The target is a DUF1360 domain-containing protein from an unclassified Iamia.

Target sequence: MDPLELAVDALATYRMTRLATADIISEPWRRSVVDRMVDPAEVPPDQPPGALAHEVVDDLADPPKLARLITCRWCAGMWIAGGVVVARRLAPRAWEPIGRGLALSAVAVLLARAESD

Starting minibinder: PEEEKEAAFLLAQAGFTLHLHRMLDEAERRARRASPEERREIFREAIRRMLRSMGEYADQFADQ

Predicted complex (target, then binder):
């Protein structure tokens, strides 16, 4: 396999995984999904009302699978990698520009994190 | 530190992505040498293996 294509797919997977599980722009959607799936009686009474979706899920003993998936980057990342591989194989012409854009965004995110240090 | 964790995550994502690509590459090579009726089974098995791998790794890392 072409190393450039692998790099694009890996970076695009990383970027999409962050979007699903960590990015602030997606947090309201992620919290809404978690709130719909979690029984309020199972939430600790001291949890702040502004808690992040992953904080809510982390406090549960047995969280629903979807709530865990969208708050766990490792879990979501494996499934997203499968989707990326399939997209490149089934629709490479459509995937190439999307994957390159996502890969560039991933590089920008990684550089921003490095500068913060 | 956090940078090492992020690098480890990126490398794991790249390695798993490569693993999935290699599984499909192997299936394609086998399908080229197979009869038309065998090709469907080769790809069905490859997809089944990919789905199993995705689930197993996701479950493993969820426990981390």
């Amino acid at each position: 396999m072409d190393p450039l294509e692998l790099a694009v797919d890996a970076l695009a997977t990383y970027r999409m995984t962050r979007l699903a599980t960590a990015d602030i722009i997606s947090e309201p959607w992620r919290r809404s999904v978690v709130d719909r799936m979690v029984d309020p009686a199972e939430v600790p009474p001291d949890q702040p009302p502004g808690a992040l979706a992953h904080e809510v899920v982390d406090d549960l003993a047995d969280p629903p699978k979807l709530a865990r998936l969208i708050t766990c980057r490792w879990c979501a990342g494996m499934w997203i990698a499968g989707g990326v591989v399939v997209a490149r194989r089934l629709a490479p012409r459509a995937w190439e520009p999307i994957g390159r854009g996502l890969a560039l965004s991933a590089v920008a995110v990684l550089l921003a994190r490095a500068e913060s240090d | 530190p956090e940078e090492e964790k992020e690098a480890a995550f990126l490398l794991a994502q790249a390695g798993f992505t490569l693993h999935l690509h290699r599984m499909l590459d192997e299936a394609e090579r086998r399908a080229r040498r197979a009869s038309p009726e065998e090709r469907r089974e080769i790809f069905r098995e490859a997809i089944r293996r990919m789905l199993r791998s995705m689930g197993e790794y996701a479950d493993q890392f969820a426990d981390q």

All structures and binding outcomes here are predicted by computation, and none has been measured.

## Design 1: E6R

E6, on the binder's first helix, forms salt bridges with target R18 and R73, hydrogen bonds to target Y14, and lies against Y14 and R113. With arginine here, computed binding goes down and no reliable pose emerges. A positive charge among the target's arginines probably turns attraction into repulsion. The starting design remains the parent.

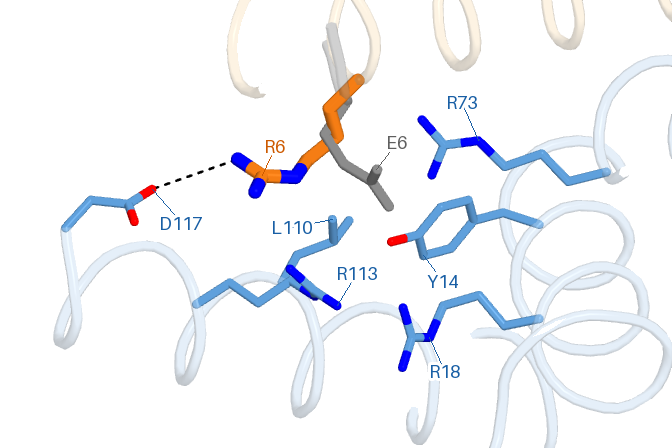
E6R near target Y14, R18, R73 and R113, with the old side chain gray, the new one orange and target residues blue. Only one of the repeated predictions is pictured each time, with dashes for its possible hydrogen bonds; some don't hold up in repeat predictions, and the text doesn't count them.

## Design 2: L18Y, L24Y, M50W

On the first helix, L18 rests on target L6, and L24 on target V85 and R89. M50, on the second helix, only grazes target V85 and V86. The design scores below the parent and is dropped. The model cannot place it with confidence. Three larger aromatic side chains may crowd the interface or the binder itself, but their effects cannot be separated.

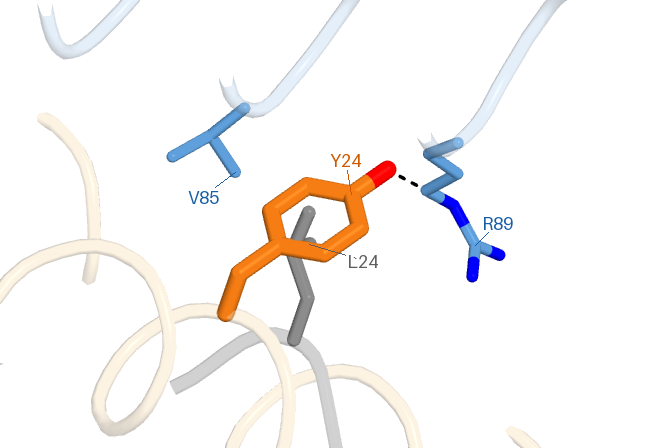
L24Y with target V85 and R89.

## Design 3: F9M, L18D, M54I

Binder F9 sits against target Y14, T17, R73 and W74, and L18 against target L6. On the second helix, M54 meets target M78, W79 and G82. Predicted binding is essentially unchanged, so the parent stays. M9 keeps only R73 and W74, D18 still touches L6, and I54 gives up G82. Binder Q13 also stops packing against target G77. Either these contacts are dispensable or the substitutions offset one another.

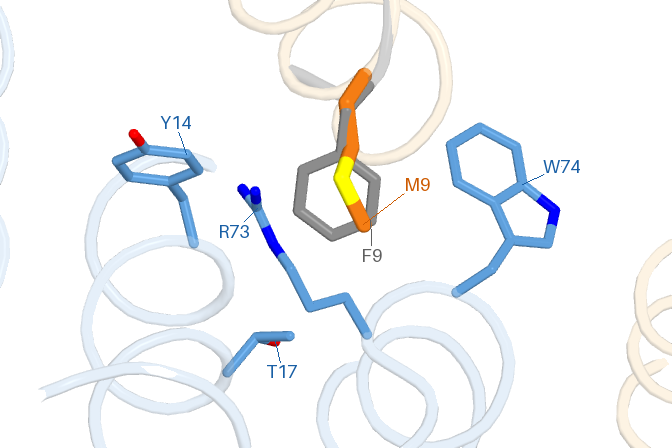
F9M with target Y14, T17, R73 and W74.

## Design 4: Q13H

Binder Q13 lies against target G77 and hydrogen bonds to its backbone. The histidine version scores level with the parent and is not kept. H13 loses the hydrogen bond but packs against both W74 and G77, and binder T17, H21 and A58 pick up contacts. The added packing may compensate for the missing bond.

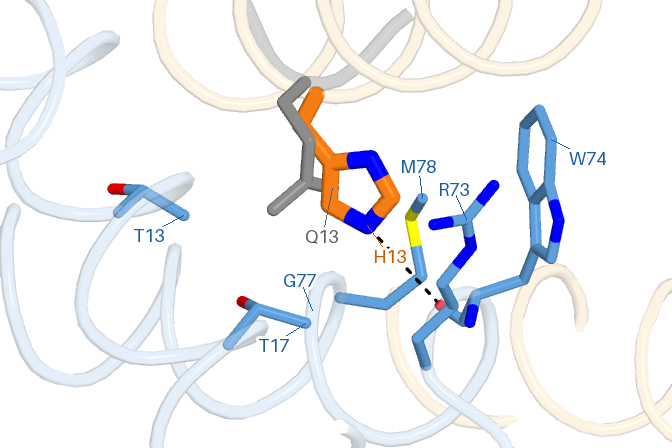
Q13H with target residues including W74, G77 and M78.

## Design 5: E28D

E28, far along the binder's first helix, makes a salt bridge with target R89. Shortening it to aspartate leaves computed binding about where it was. D28 keeps the bridge, suggesting that either acid can reach this flexible arginine. Elsewhere, binder H21 loses a hydrogen bond to R89 and Q13 gains one to target T17. The parent retains glutamate.

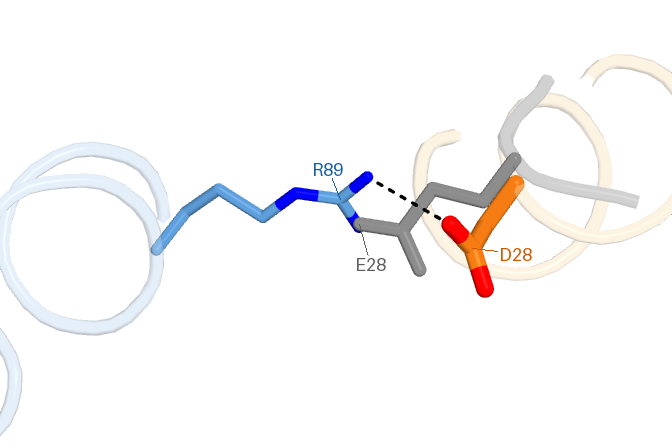
E28D with target R89.

## Design 6: K5V, L18M, M50T

Binder K5 and M50 are peripheral, brushing target R73 and target V85 and V86 respectively, while L18 contacts target L6. This combination is inferior by the score and is set aside. It has no dependable pose to inspect. Valine and threonine are poorer helix formers than the residues they replace, which could contribute. Positions 18 and 50 also changed in design 2, but neither design tests them separately.

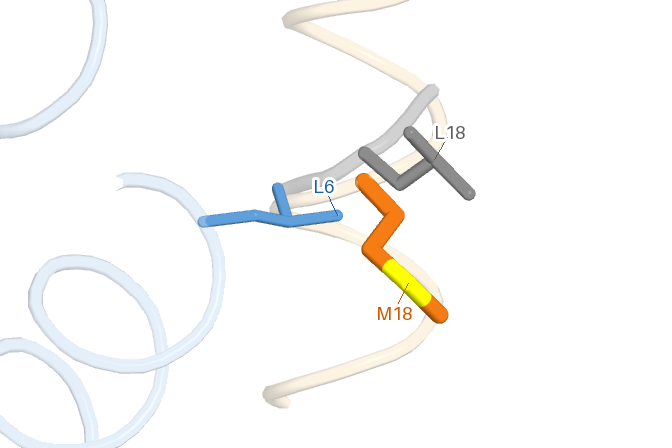
L18M with target L6.

## Design 7: F16L, T17I

Midway along the first helix, F16 packs against target M78 and A81, and binder T17 touches target L6. Computed binding goes up, and this design becomes the parent. L16 preserves both contacts, while I17 reaches target M1, L6, D9, A10 and V85. Binder E2 gains a salt bridge to target R113, although H21 loses its hydrogen bond to target D9. Exchanging threonine's hydroxyl for more hydrocarbon plausibly suits this largely nonpolar patch, but the gain belongs to the pair of substitutions.

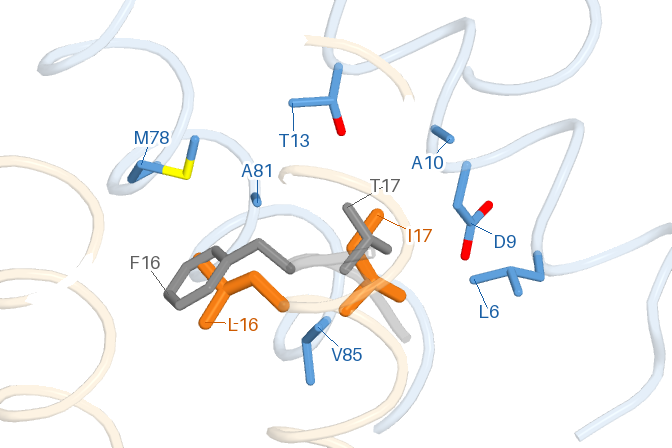
T17I and F16L with target residues including L6, A10, M78, A81 and V85.

## Design 8: H21N, A58I

Binder H21 contacts target M1, V85 and R89, with a hydrogen bond to R89. A58, on the second helix, makes only slight contact with target M78 in this parent. The score hardly moves, and neither substitution is adopted. N21 still touches M1 and V85 and hydrogen bonds to R89, but no longer packs against that arginine. I58 extends to target C75, M78 and W79. A gain at one site could be masking a loss at the other.

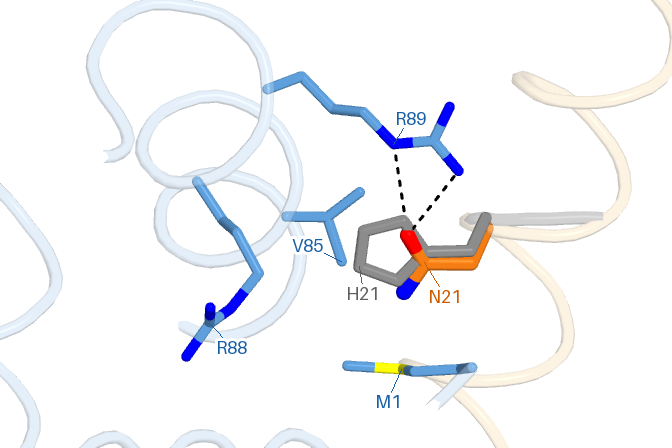
H21N with target M1, V85, R88 and R89.

## Design 9: A8R, L10T, Y57F

Binder L10 rests on target L11 and Y14. A8 skims target W74, and Y57, on the second helix, has no consistent target contact in this parent. Predicted binding is weaker, so the parent stands. T10 loses L11 and scarcely reaches Y14, while R8 and F57 make only glancing contact with target W74 and M78 respectively. Lost hydrophobic packing at position 10 is the most visible explanation, though the other two substitutions may contribute.

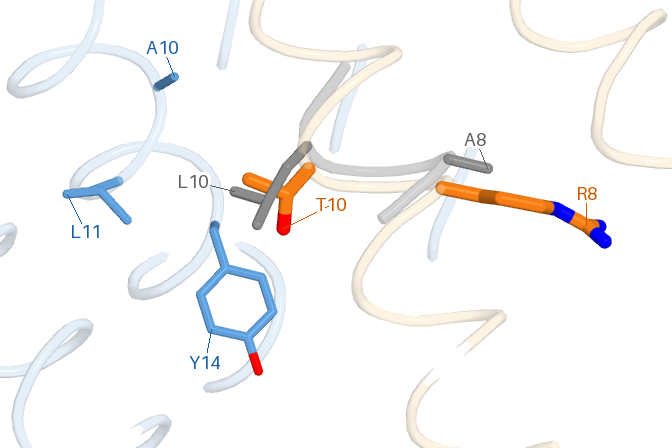
L10T and A8R with target A10, L11 and Y14.

## Design 10: A14S

Binder A14, on the first helix, lies against target L6. With serine, the design scores much like the parent and is not carried forward. S14 only brushes target L6 and A10, and the salt bridge between binder E2 and target R113 disappears. A small polar residue seems tolerated here without adding anything.

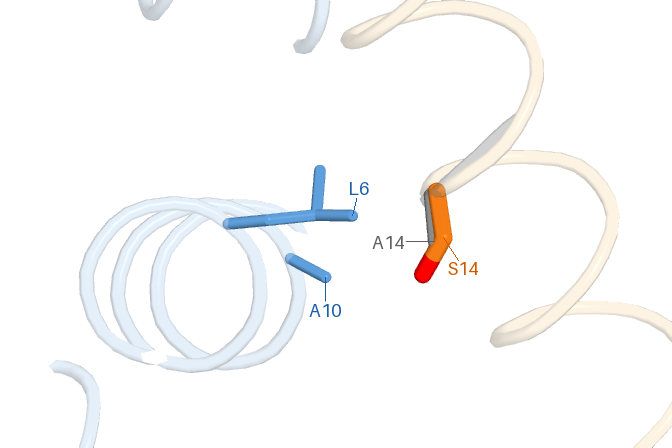
A14S with target L6 and A10.

## Design 11: L16I

Binder L16 contacts target M78 and A81. Its isomer isoleucine makes no clear difference to computed binding, and leucine stays. I16 keeps M78 and loses A81, which suggests that nonpolar contact with M78 matters more than the exact branching of the side chain.

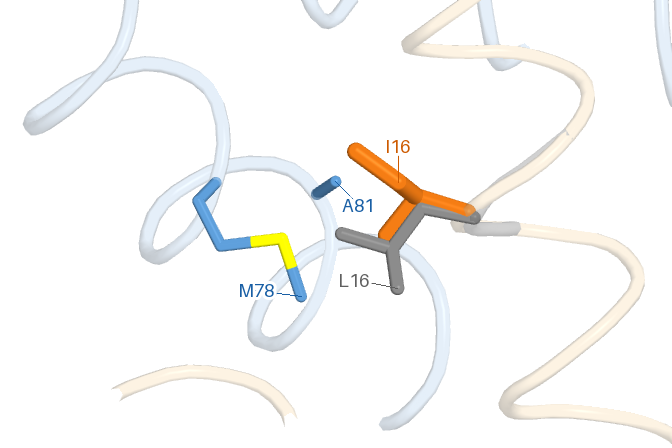
L16I with target M78 and A81.

## Design 12: E2P, P36G, M54I

E2, near the binder's N-terminus, forms a salt bridge with target R113. P36 lies in a loop with no lasting target contact, and M54 touches target W79 in this parent. The design is superior by the score, and all three substitutions pass into the new parent. P2 gives up the bridge, G36 remains off the interface, and I54 packs against target M78 and W79. Binder I17 also gains target A81. Better nonpolar packing may be responsible, but M54I was also part of the neutral design 3, and effects at the terminus or loop cannot be excluded.

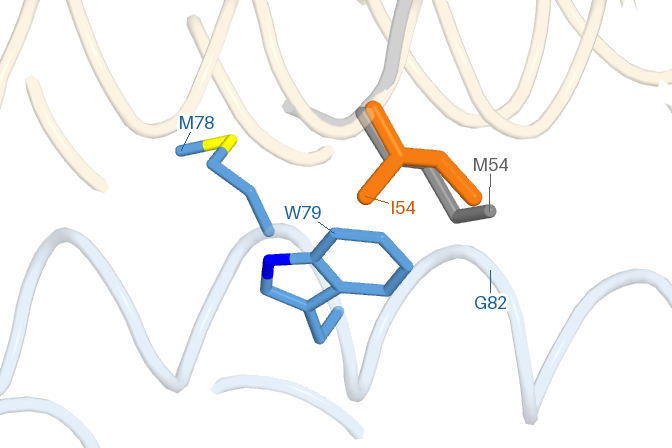
M54I with target M78, W79 and G82.

## Design 13: L16R, E28Y

In the current parent, L16 rests on target M78 and E28 pairs with target R89. Computed binding goes down sharply, and the design is discarded. No trustworthy pose is found. Arginine would bring a charge to a nonpolar site that accommodates phenylalanine, leucine and isoleucine, while tyrosine removes an acid beside R89. Either or both could account for the fall.

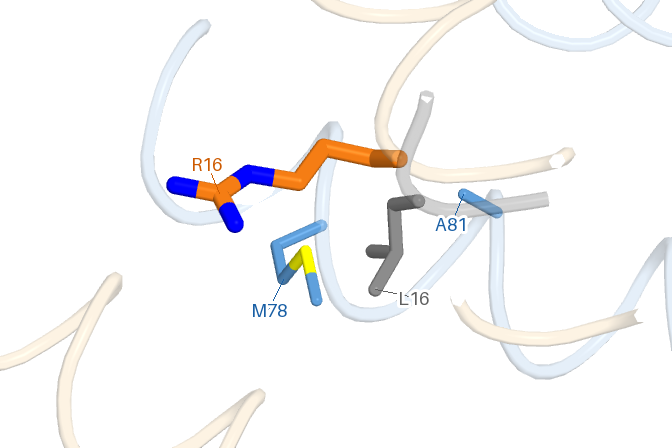
L16R with target M78 and A81.

## Design 14: E3F

E3, at the start of the binder's first helix, sits close to another negative charge, target D117. With phenylalanine, predicted binding is stronger, and this design takes over as parent. F3 packs against target L110, and binder P1 gains a backbone hydrogen bond to target R113. This single substitution probably helps both by removing a repulsion and by covering a nonpolar surface.

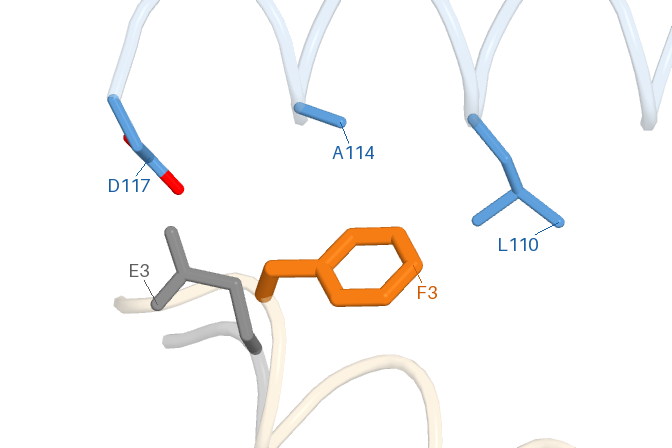
E3F with target L110, A114 and D117.

## Design 15: A58I

Binder A58 now touches target C75 and M78. The isoleucine version scores above the parent and replaces it. I58 keeps both contacts and adds target W79, so the larger side chain appears to fill nonpolar space that alanine leaves open. Binder F9 gains target Y14, while E6 loses a salt bridge to target R113, F61 loses target M78, and E4 comes close to the like-charged target D117. The same substitution gave no net gain in design 8, where H21N or the different parent may have hidden its benefit.

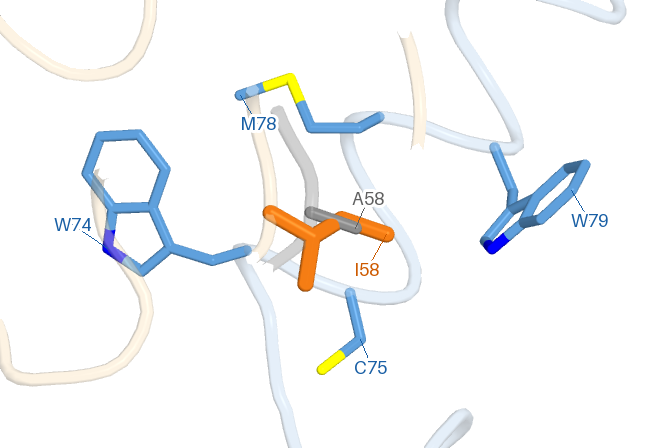
A58I with target W74, C75, M78 and W79.

## Design 16: E6Q, I54Y, Q64G

Binder E6 packs against and hydrogen bonds to target Y14, and forms a salt bridge with target R73. I54 contacts target M78 and W79, and the C-terminal Q64 touches target W74. The design scores far below the parent and is not retained. Q6 keeps its Y14 interactions and packs against target L110 and R113, but cannot form the salt bridge. Y54 keeps its contacts and adds a hydrogen bond to the M78 backbone, while G64 loses W74. Losing the acid at position 6 is a plausible cause, consistent with design 1, though tyrosine's bulk and the lost terminal contact may also matter.

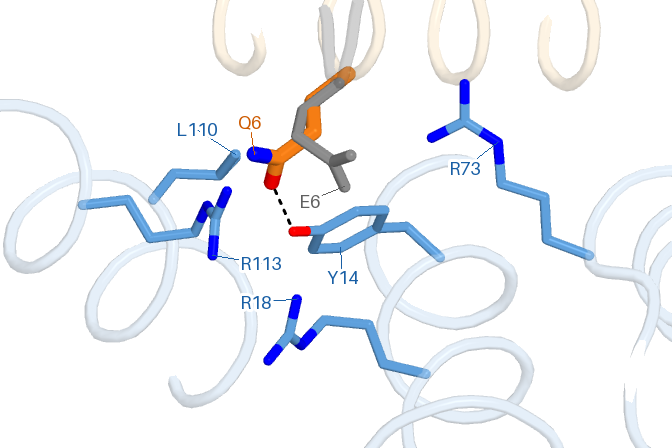
E6Q with target residues including Y14, R18, R73 and R113.

## Design 17: F9V

Binder F9 spans target Y14, T17, R73, W74 and M78. Valine makes predicted binding weaker, so phenylalanine stays. V9 reaches only W74, and binder Q13 trades its hydrogen bond to the target G77 backbone for one to the Y14 backbone. Valine is probably too short to fill the site. The longer methionine kept R73 as well in design 3, where the score held steady alongside other substitutions.

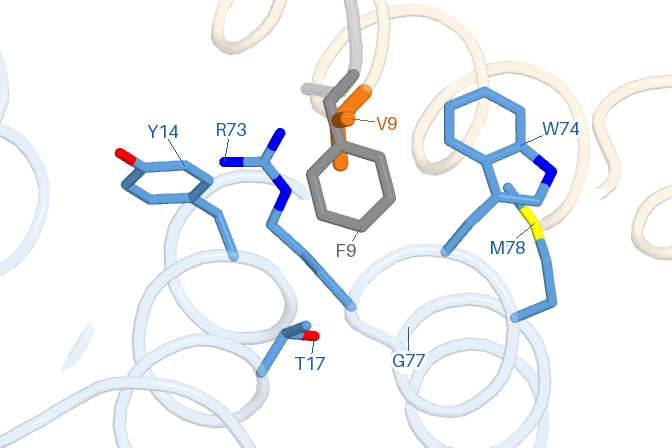
F9V with target residues including Y14, T17, R73 and W74.

## What the predictions favor

Design 15 is the best overall, with a confidently modelled interface and much stronger predicted binding than the start. It carries E2P, E3F, F16L, T17I, P36G, M54I and A58I.

Final minibinder: PPFEKEAAFLLAQAGLILHLHRMLDEAERRARRASGEERREIFREAIRRMLRSIGEYIDQFADQ

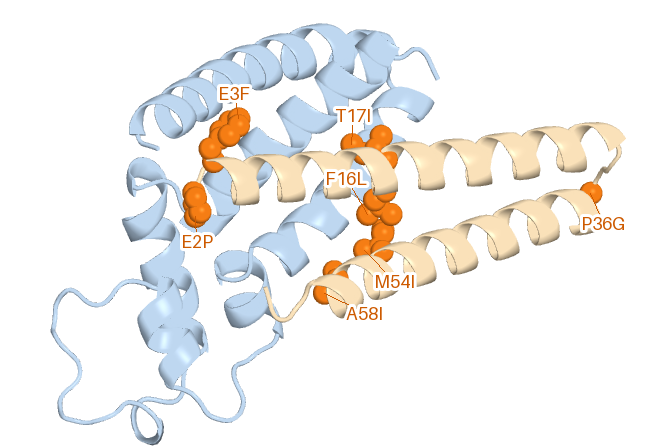
The final complex, with the target pale blue, the binder pale orange and side chains that differ from the start as orange spheres.

The predictions favor a hydrophobic face built from both binder helices. On the first, that means phenylalanine at 3 against target L110, a large side chain at 9 between target Y14 and W74, and leucine at 10 against target L11 and Y14. It continues with a nonpolar residue at 16 on target M78 and isoleucine at 17 among target L6, A10, A81 and V85. On the second, isoleucines at 54 and 58 cover target M78 and W79, and F61 meets target W74. The evidence is most direct for positions 3, 9 and 58, where single substitutions change the score.

Around this face, the favored designs pair acids with target arginines: E6 with R73, and D25 and E28 with R89. Aspartate serves equally well at 28, and histidine at 13 and serine at 14 are tolerated. The predictions argue against a positive charge at 6, an acid at 3 beside target D117, and a short side chain at 9. On the less certain evidence of combined substitutions, they also disfavor a neutral residue at 6, a small polar one at 10, a charge at 16, loss of the acid at 28, and bulky aromatics at 18, 24, 50 and 54.